Engineer: The target is the tail tube protein: MALAGLENTTGTKIYVALGEPATYTAAALATLGGFEQVIGVVTFGEWGDQETDVSEPLLAEGRVIHTTGTADGGTVAISIQTRDTDAGSDIIKAAGGTNEAVTIMKVYASGDGEVATGVFMSARFRDASGNSVRGYSTSAMLNTGVTELSAADVTTALA

The starting minibinder is: HHHRSREERERRRQERRNRRELLRLRRRLRRILRNPATTPEDREIARLLLRQVSFALRNKLYNSISVAKLRKVVDLLEAAAQ

The predicted pose of the binder on its target:
């Protein structure tokens, strides 16, 4: 028997487009010339701004006061199983190790998504041996925060 | 080589077509950037697309980027600058 509710975790899709949009609206994203799907993504790391913790002890009060510092988009680890040639992987491999901006869109099974722009590390390739599956790993170092997109916005941006 | 399939020949033909289109798009984008009627907003879009097209040409991403979508956006930019 199939449990339909468990299928939501397998419906996530990753798209990449060369360049950075002027804004993160659906209309501006549509001007990037095209998002291409990355086929075979196994893992896509956590993403979003992380602020440095700026703390100052108030020892007389027995408390440490925390404030947020500069926001940093962070690094997203991505692992892919090798497929036949796909356009998204071609973009990642060509952009890896360069300073070319790449916009990354994560689209959930529900159709809504998230988008950010960064640069990719060079792809590191895995051989198929033992329990390993042939593929590659990379990281995206984000230069922007993550913007949430409605399903309608995703449809417009991907059109 | 002497074992190229029909699919490989068609793929190479498509690459040649897309390369020609990307070269044409690069020239059109350069014209948009030089056109004084282009708004600052559209100029920024044109700069981003020009970087994208140039990157694709440099890295031979002829079948890996949507040339049709790029052409559509460039068409809109040219129409807006009239």
């Amino acid at each position: 028997m199939a449990l339909a509710g468990l299928e939501n975790t397998t419906g996530t899709k990753i798209y990449v487009a060369l360049g950075e949009p002027a804004t993160y609206t659906a209309a501006a994203l549509a001007t990037l010339g095209g998002f291409e799907q990355v086929i075979g993504v196994v893992t896509f790391g956590e993403w979003g701004d992380q602020e440095t913790d700026v703390s100052e002890p108030l020892l007389a009060e027995g408390r440490v006061i925390h404030t947020t510092g500069t926001a940093d988009g962070g690094t997203v680890a991505i692992s892919i199983q090798t497929r036949d040639t796909d356009a998204g992987s071609d973009i990642i491999k060509a952009a890896g190790g360069t300073n070319e901006a790449v916009t990354i869109m994560k689209v959930y099974a529900s159709g809504d998504g998230e988008v950010a722009t960064g640069v990719f590390m060079s792809a590191r390739f895995r051989d198929a041996s033992g329990n390993s599956v042939r593929g590659y790993s990379t990281s995206a170092m984000l230069n922007t925060g993550v913007t949430e997109l409605s399903a309608a916005d995703v449809t417009t941006a991907l059109a | 080589h002497h074992h190229r399939s029909r699919e490989e020949r068609e793929r190479r033909r498509q690459e040649r077509r897309n390369r020609r289109e990307l070269l044409r798009l690069r020239r059109r984008l350069r014209r948009i950037l030089r056109n004084p009627a282009t708004t600052p907003e559209d100029r920024e879009i044109a700069r981003l697309l020009l970087r994208q097209v140039s990157f694709a040409l440099r890295n031979k991403l002829y079948n890996s980027i949507s040339v049709a979508k790029l052409r559509k956006v460039v068409d809109l930019l040219e129409a807006a600058a009239q």

Analyst: All structures and binding effects discussed here are computed predictions, with no laboratory measurement behind them.

Engineer: Is binding lost with Leu48→Tyr/Phe55→Tyr/Ile65→Ala/Val73→Ala in the binder?

Analyst: Yes, predicted binding declines sharply. In the starting design, Leu48 on helix 2 rests against the target's Glu20 and Pro21, while Phe55 nestles among its Leu18, Ala94, Ala95 and Glu100. Binder Ile65 and Val73 only graze the surface. The variant has no reliable placement. A tyrosine hydroxyl may suit Phe55's largely nonpolar site poorly, but no substitution is isolated. The start remains the running best.

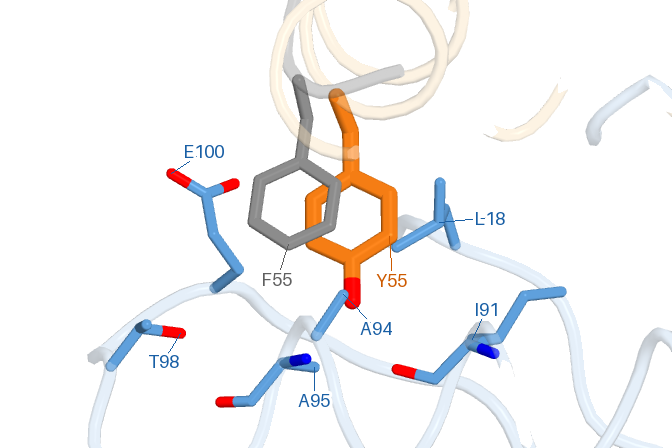
Phe55→Tyr is overlaid on the earlier pose, old side chain gray and new orange, with target residues including Leu18, Ala94, Ala95 and Glu100 in blue. The close-ups each come from a single predicted structure, whose polar contacts are dashed; the text goes by what most predictions agree on, which may be fewer bonds.

Engineer: With Ser64→Tyr/Leu70→Val, is binding tightened or loosened?

Analyst: Greatly loosened, by the look of the prediction. Ser64, in a binder loop, lies against the target's Ala87 and hydrogen-bonds to its Asp90, while Leu70 on helix 3 touches target Gly33. No dependable complex emerges for the variant. Tyrosine may be too bulky for serine's place, and valine may have too little reach.

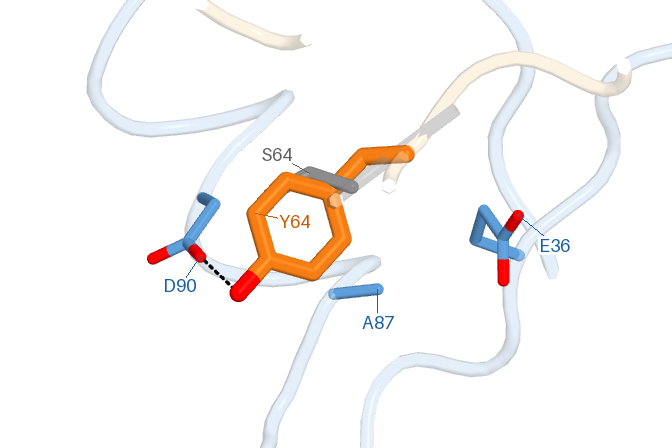
Ser64→Tyr is shown with target Glu36, Ala87 and Asp90.

Engineer: Could Ser64→Lys/Lys69→His/Leu70→Lys/Val73→Leu weaken the interaction?

Analyst: Yes, it is predicted to weaken it. This step replaces both the serine that bonds to target Asp90 and the helix 3 lysine that touches target Gly33 and bonds to the backbone of target Ala159. Losing those bonds is a plausible cost, though the variant's position is too uncertain to read new contacts.

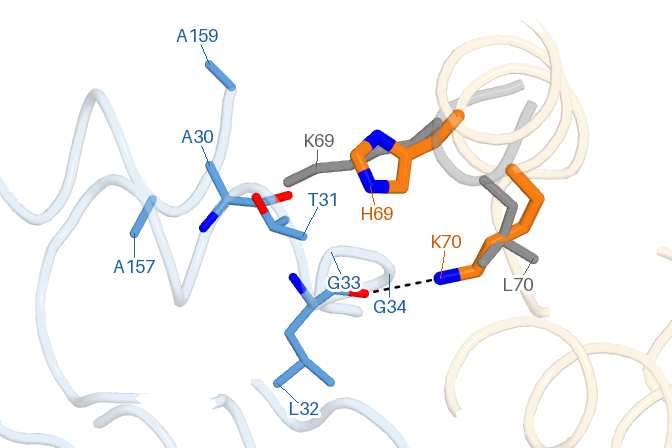
Lys69→His/Leu70→Lys is shown with target Ala30 through Gly34, Ala157 and Ala159.

Engineer: How does binding shift, if at all, with Arg51→Lys/Phe55→Tyr?

Analyst: It shifts far downward in the prediction. Binder Arg51 forms a salt bridge with target Glu100, which Phe55 also touches from one helical turn away. Lysine keeps the charge and tyrosine the ring, yet the variant finds no convincing fit. This patch may be sensitive to exact shape and polarity.

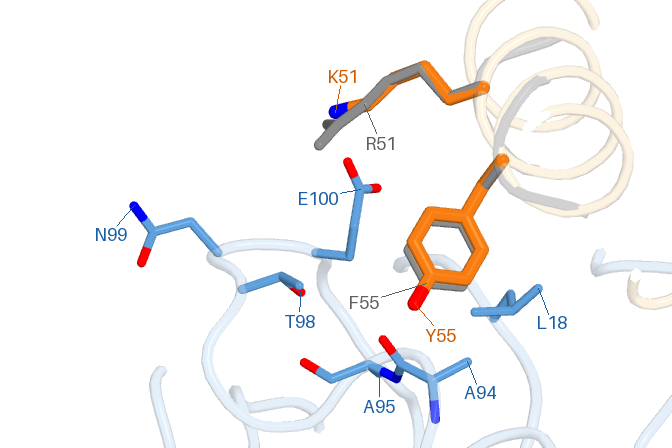
Arg51→Lys/Phe55→Tyr is overlaid on the earlier pose near target Leu18, Ala94, Ala95 and Glu100.

Engineer: Say we put Leu48→Ile/Asn59→His/Leu70→Lys/Val73→Ile into the binder. Gain, loss, or no real change?

Analyst: A large predicted gain, making this the running best. Ile73 settles against target Thr31, which valine only brushed, plausibly thanks to its extra carbon. His59 and Lys70 keep their predecessors' contacts with target Ala94 and Gly33, respectively. Ile48 makes less contact than leucine, merely skimming target Glu20 and Leu32, and binder Lys69 gains a hydrogen bond to the backbone of target Leu158. All four substitutions carry forward, and none can claim the credit alone.

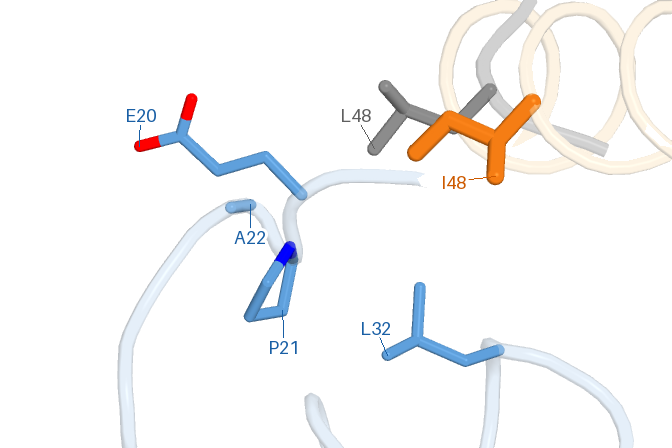
Leu48→Ile is shown with target Glu20, Pro21, Ala22 and Leu32.

Engineer: Is binding preserved in the Ser54→Thr/Lys70→Leu variant?

Analyst: No, predicted binding is reduced. Position 54 on helix 2 has no lasting target contact either way, and Leu70 touches target Gly33 as lysine does. Binder Lys69 trades its bond to target Leu158 for one to the backbone of target Ala30, and new packing appears at the target's Pro21 and Gly34. These mixed changes don't clearly explain the decline.

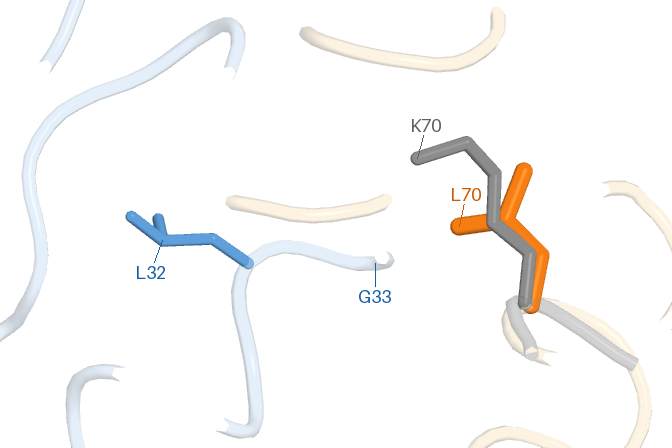
Lys70→Leu is shown with target Leu32 and Gly33.

Engineer: Is binding lost with Leu49→Phe/Ile73→Val?

Analyst: Yes, modelled binding falls steeply. Phe49 on helix 2 presses on target Thr31 and Leu32, where leucine made only glancing contact. However, Val73 lets go of Thr31, and binder Lys69 and Lys70 lose their respective contacts with target Leu158 and Gly33. The larger ring, the shorter valine or both may unseat helix 3.

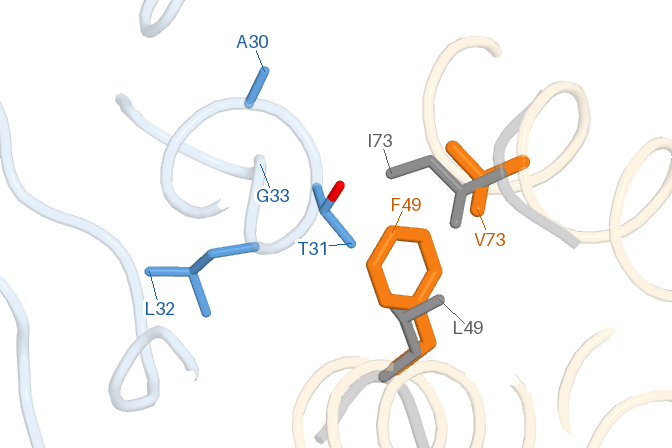
Leu49→Phe/Ile73→Val is shown with target Ala30, Thr31, Leu32 and Gly33.

Engineer: With Ile45→Tyr/Lys69→Gln, is binding tightened or loosened?

Analyst: Much loosened, according to the prediction. Tyr45 on helix 2 still meets target Thr31. Gln69, though, keeps neither lysine's contact with target Gly33 nor its bond to target Leu158, and binder Lys70 leaves Gly33 too. A shorter, neutral side chain may be less able to reach and hold that backbone.

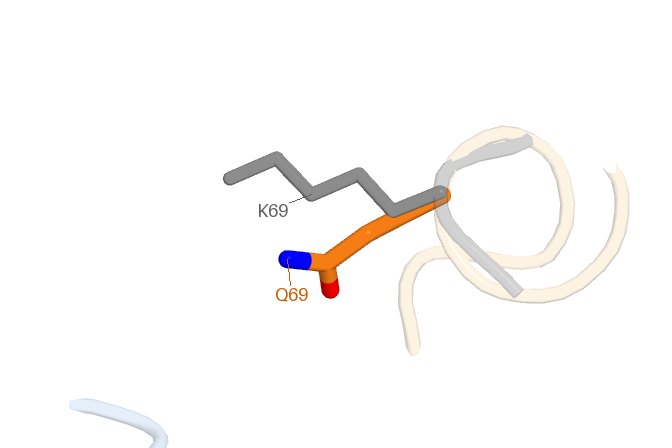
Lys69→Gln is shown with the earlier binder overlaid on the new pose and no target residue near enough to draw.

Engineer: Could Leu49→Val/Phe55→Leu weaken the interaction?

Analyst: Yes, it is expected to weaken it greatly. Leu55 retains target Leu18 and Glu100 but no longer covers Ala94 and Ala95 on the target's helix, while Val49 just brushes target Thr31. Binder Gln52 and Leu61 gain contacts, but Ser64, Ser66 and Lys69 lose some, including Ser66's backbone bond to target Glu36. The broad phenyl ring seems to span this site better than leucine.

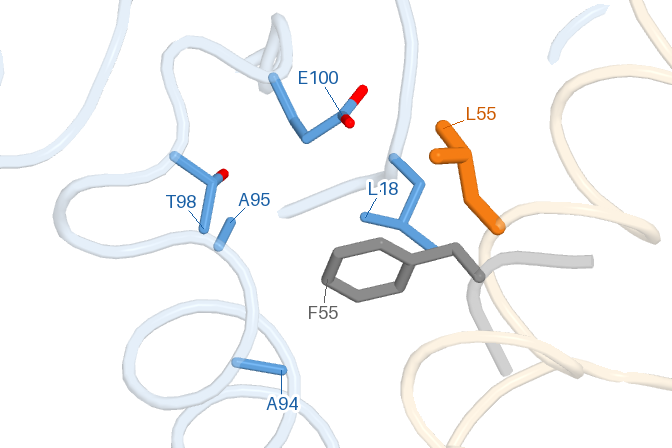
Phe55→Leu is shown with target Leu18, Ala94, Ala95, Thr98 and Glu100.

Engineer: Can you tell me how binding shifts with Ile45→Val/Phe55→Lys/Ile65→Leu/Lys70→Glu?

Analyst: Computed binding shifts a long way down. In the running best, Ile45 meets target Thr31, loop residue Ile65 meets target Ile91, and Lys70 meets target Gly33. The variant cannot be placed reliably. Burying a charge in Phe55's mostly nonpolar site could be costly, as could bringing glutamate near the target's backbone oxygens.

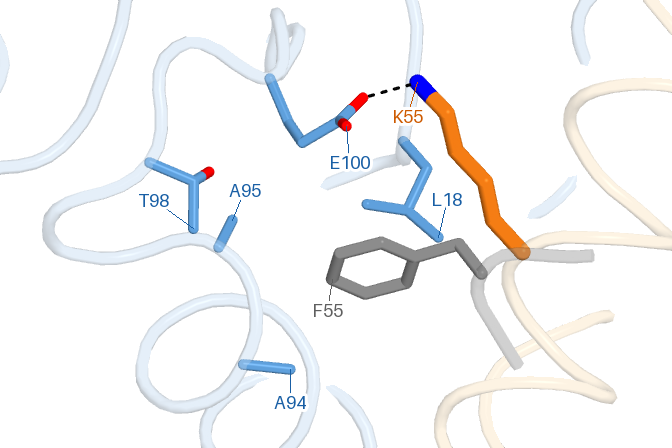
Phe55→Lys is shown with target Leu18, Ala94, Ala95, Thr98 and Glu100.

Engineer: Say we introduce Arg51→His/Gln52→Val. Gain, loss, or no real change?

Analyst: A large predicted loss. His51 hydrogen-bonds to target Glu100 in place of arginine's salt bridge. Val52 still touches target Leu18, but has no amide to reproduce glutamine's bonds to the target backbone at Leu18 and Leu32. Either change to these polar contacts on helix 2 could contribute.

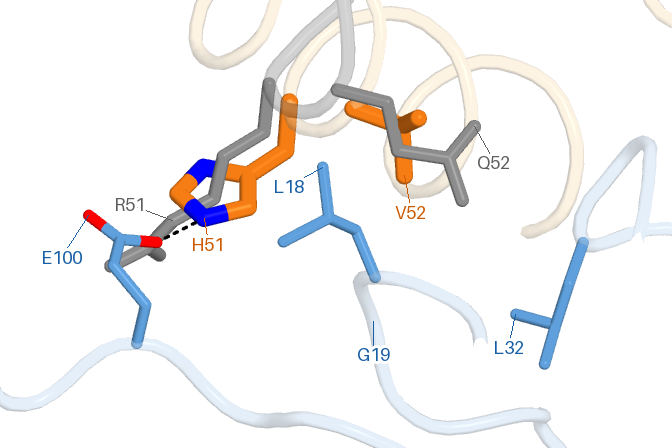
Arg51→His/Gln52→Val is shown with target Leu18, Gly19, Leu32 and Glu100.

Engineer: Is binding preserved with Ser64→Asp/Lys70→Asp?

Analyst: No, it is predicted to be much reduced. The variant's placement is uncertain, but the old contacts suggest repulsion. Asp64 would face target Asp90, serine's hydrogen-bond partner, and Asp70 would put negative charge by the target backbone around Gly33.

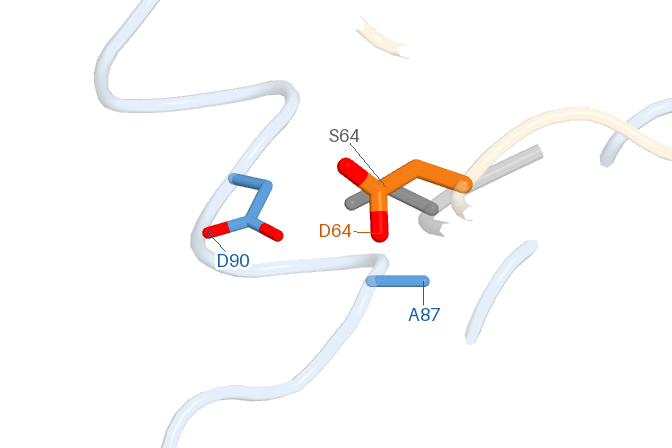
Ser64→Asp is shown with target Ala87 and Asp90.

Engineer: Is binding lost with Arg4→His/Ser54→Thr?

Analyst: No, predicted binding improves, and this becomes the running best. Neither position 4 on helix 1 nor position 54 steadily touches the target, before or after. Binder Lys70 gains a hydrogen bond to the backbone of target Leu32, but the contacts don't explain how. Thr54 also appeared in an unfavorable step, alongside Lys70→Leu, so its own contribution is unclear.

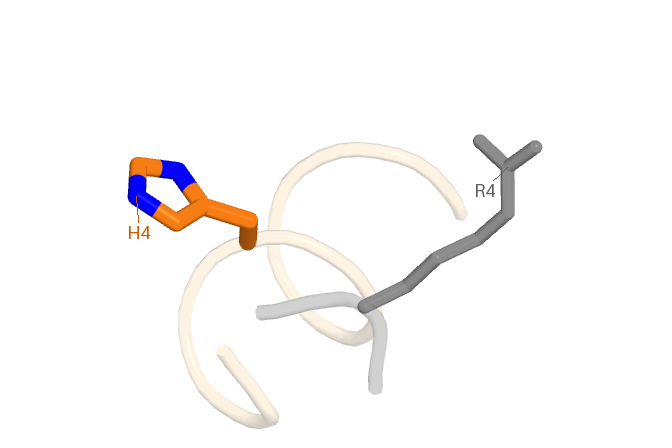
Arg4→His is shown with no target residue near enough to draw.

Engineer: With Ser64→Ala/Lys69→His, is binding tightened or loosened?

Analyst: Substantially loosened, as modelled. Ala64 still lies against target Ala87 and Asp90, and His69 against target Gly33, but the hydrogen bonds to Asp90 and Leu158 vanish. Binder Lys70 also loses its bonds to target Leu32 and Gly33, and Ile65 leaves target Ile91. Although Ile48 gains contact with target Leu32, packing apparently cannot make up for those bonds.

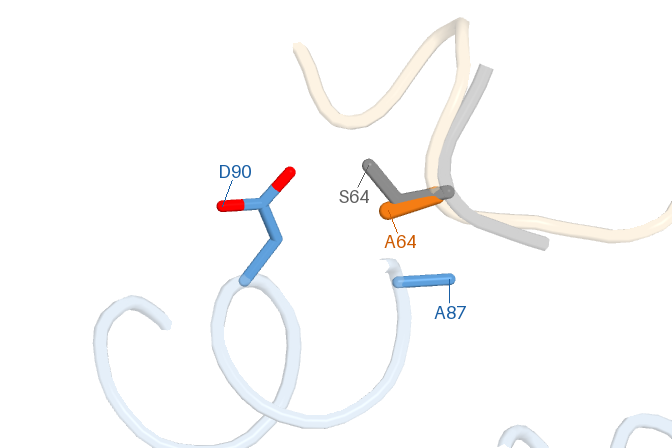
Ser64→Ala is shown with target Ala87 and Asp90.

Engineer: Could Leu61→Ile/Lys69→Asp weaken the interaction?

Analyst: Yes, severe weakening is predicted. In the binder loop, Leu61 touches target Asp90 and Ala94, whereas isoleucine keeps only Asp90. Short, acidic Asp69 loses lysine's hold on target Gly33 and Leu158. Binder Ile65 again leaves target Ile91, and Ser66 and Lys70 lose bonds to target Glu36 and Gly33, respectively, suggesting a disturbance across the loop and helix 3.

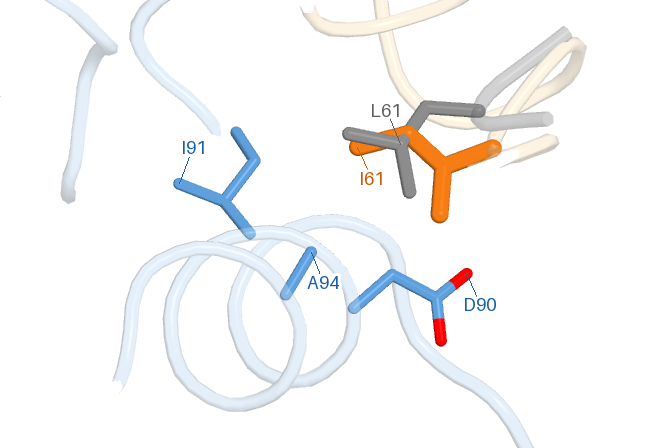
Leu61→Ile is shown with target Asp90, Ile91 and Ala94.

Engineer: How does binding shift, if at all, with Leu49→Gly/Phe55→Tyr/Lys69→Val/Lys70→Glu?

Analyst: Sharply downward in the prediction, with no trustworthy bound arrangement. Valine and glutamate cannot donate the lysines' hydrogen bonds to target Leu158, Leu32 and Gly33. Leu49 only skims the target, but glycine may destabilize helix 2, and Tyr55 again brings a hydroxyl to the site around target Leu18. These possible costs can't be separated.

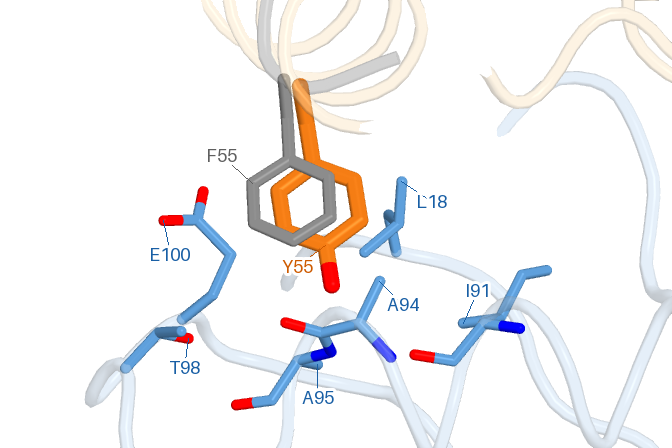
Phe55→Tyr is overlaid on the earlier pose near target Leu18, Ile91, Ala94, Ala95 and Glu100.

Engineer: Which design is best overall?

Analyst: The one carrying Arg4→His/Leu48→Ile/Ser54→Thr/Asn59→His/Leu70→Lys/Val73→Ile. It is predicted to bind far better than the start, with a confidently modelled interface.

Its sequence is: HHHHSREERERRRQERRNRRELLRLRRRLRRILRNPATTPEDREIARILLRQVTFALRHKLYNSISVAKKRKIVDLLEAAAQ

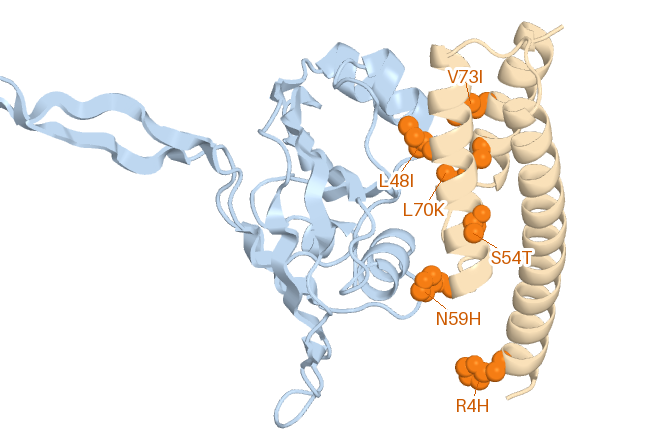
The whole final complex is shown with the target pale blue, the binder pale orange and side chains that differ from the start as orange spheres.

Engineer: What does this target want from a binder?

Analyst: On helix 2, the predictions favor Arg51 for a salt bridge to target Glu100, Gln52 for bonds to the target backbone, and Phe55 to span the target's Leu18, Ala94 and Ala95, with Ile45 and His59 packing on either side. In the loop, they favor a small hydroxyl at position 64 for target Asp90, with nonpolar Leu61 and Ile65 against the same target helix. On helix 3, they favor lysines at 69 and 70 to reach backbone oxygens, and Ile73 against target Thr31.

They disfavor variants with acids at binder positions 64, 69 or 70, with tyrosine, leucine or lysine at 55, or without the hydrogen-bonding side chains at 52, 64 and 69. Because every step combines substitutions, each preference at a single position remains an inference.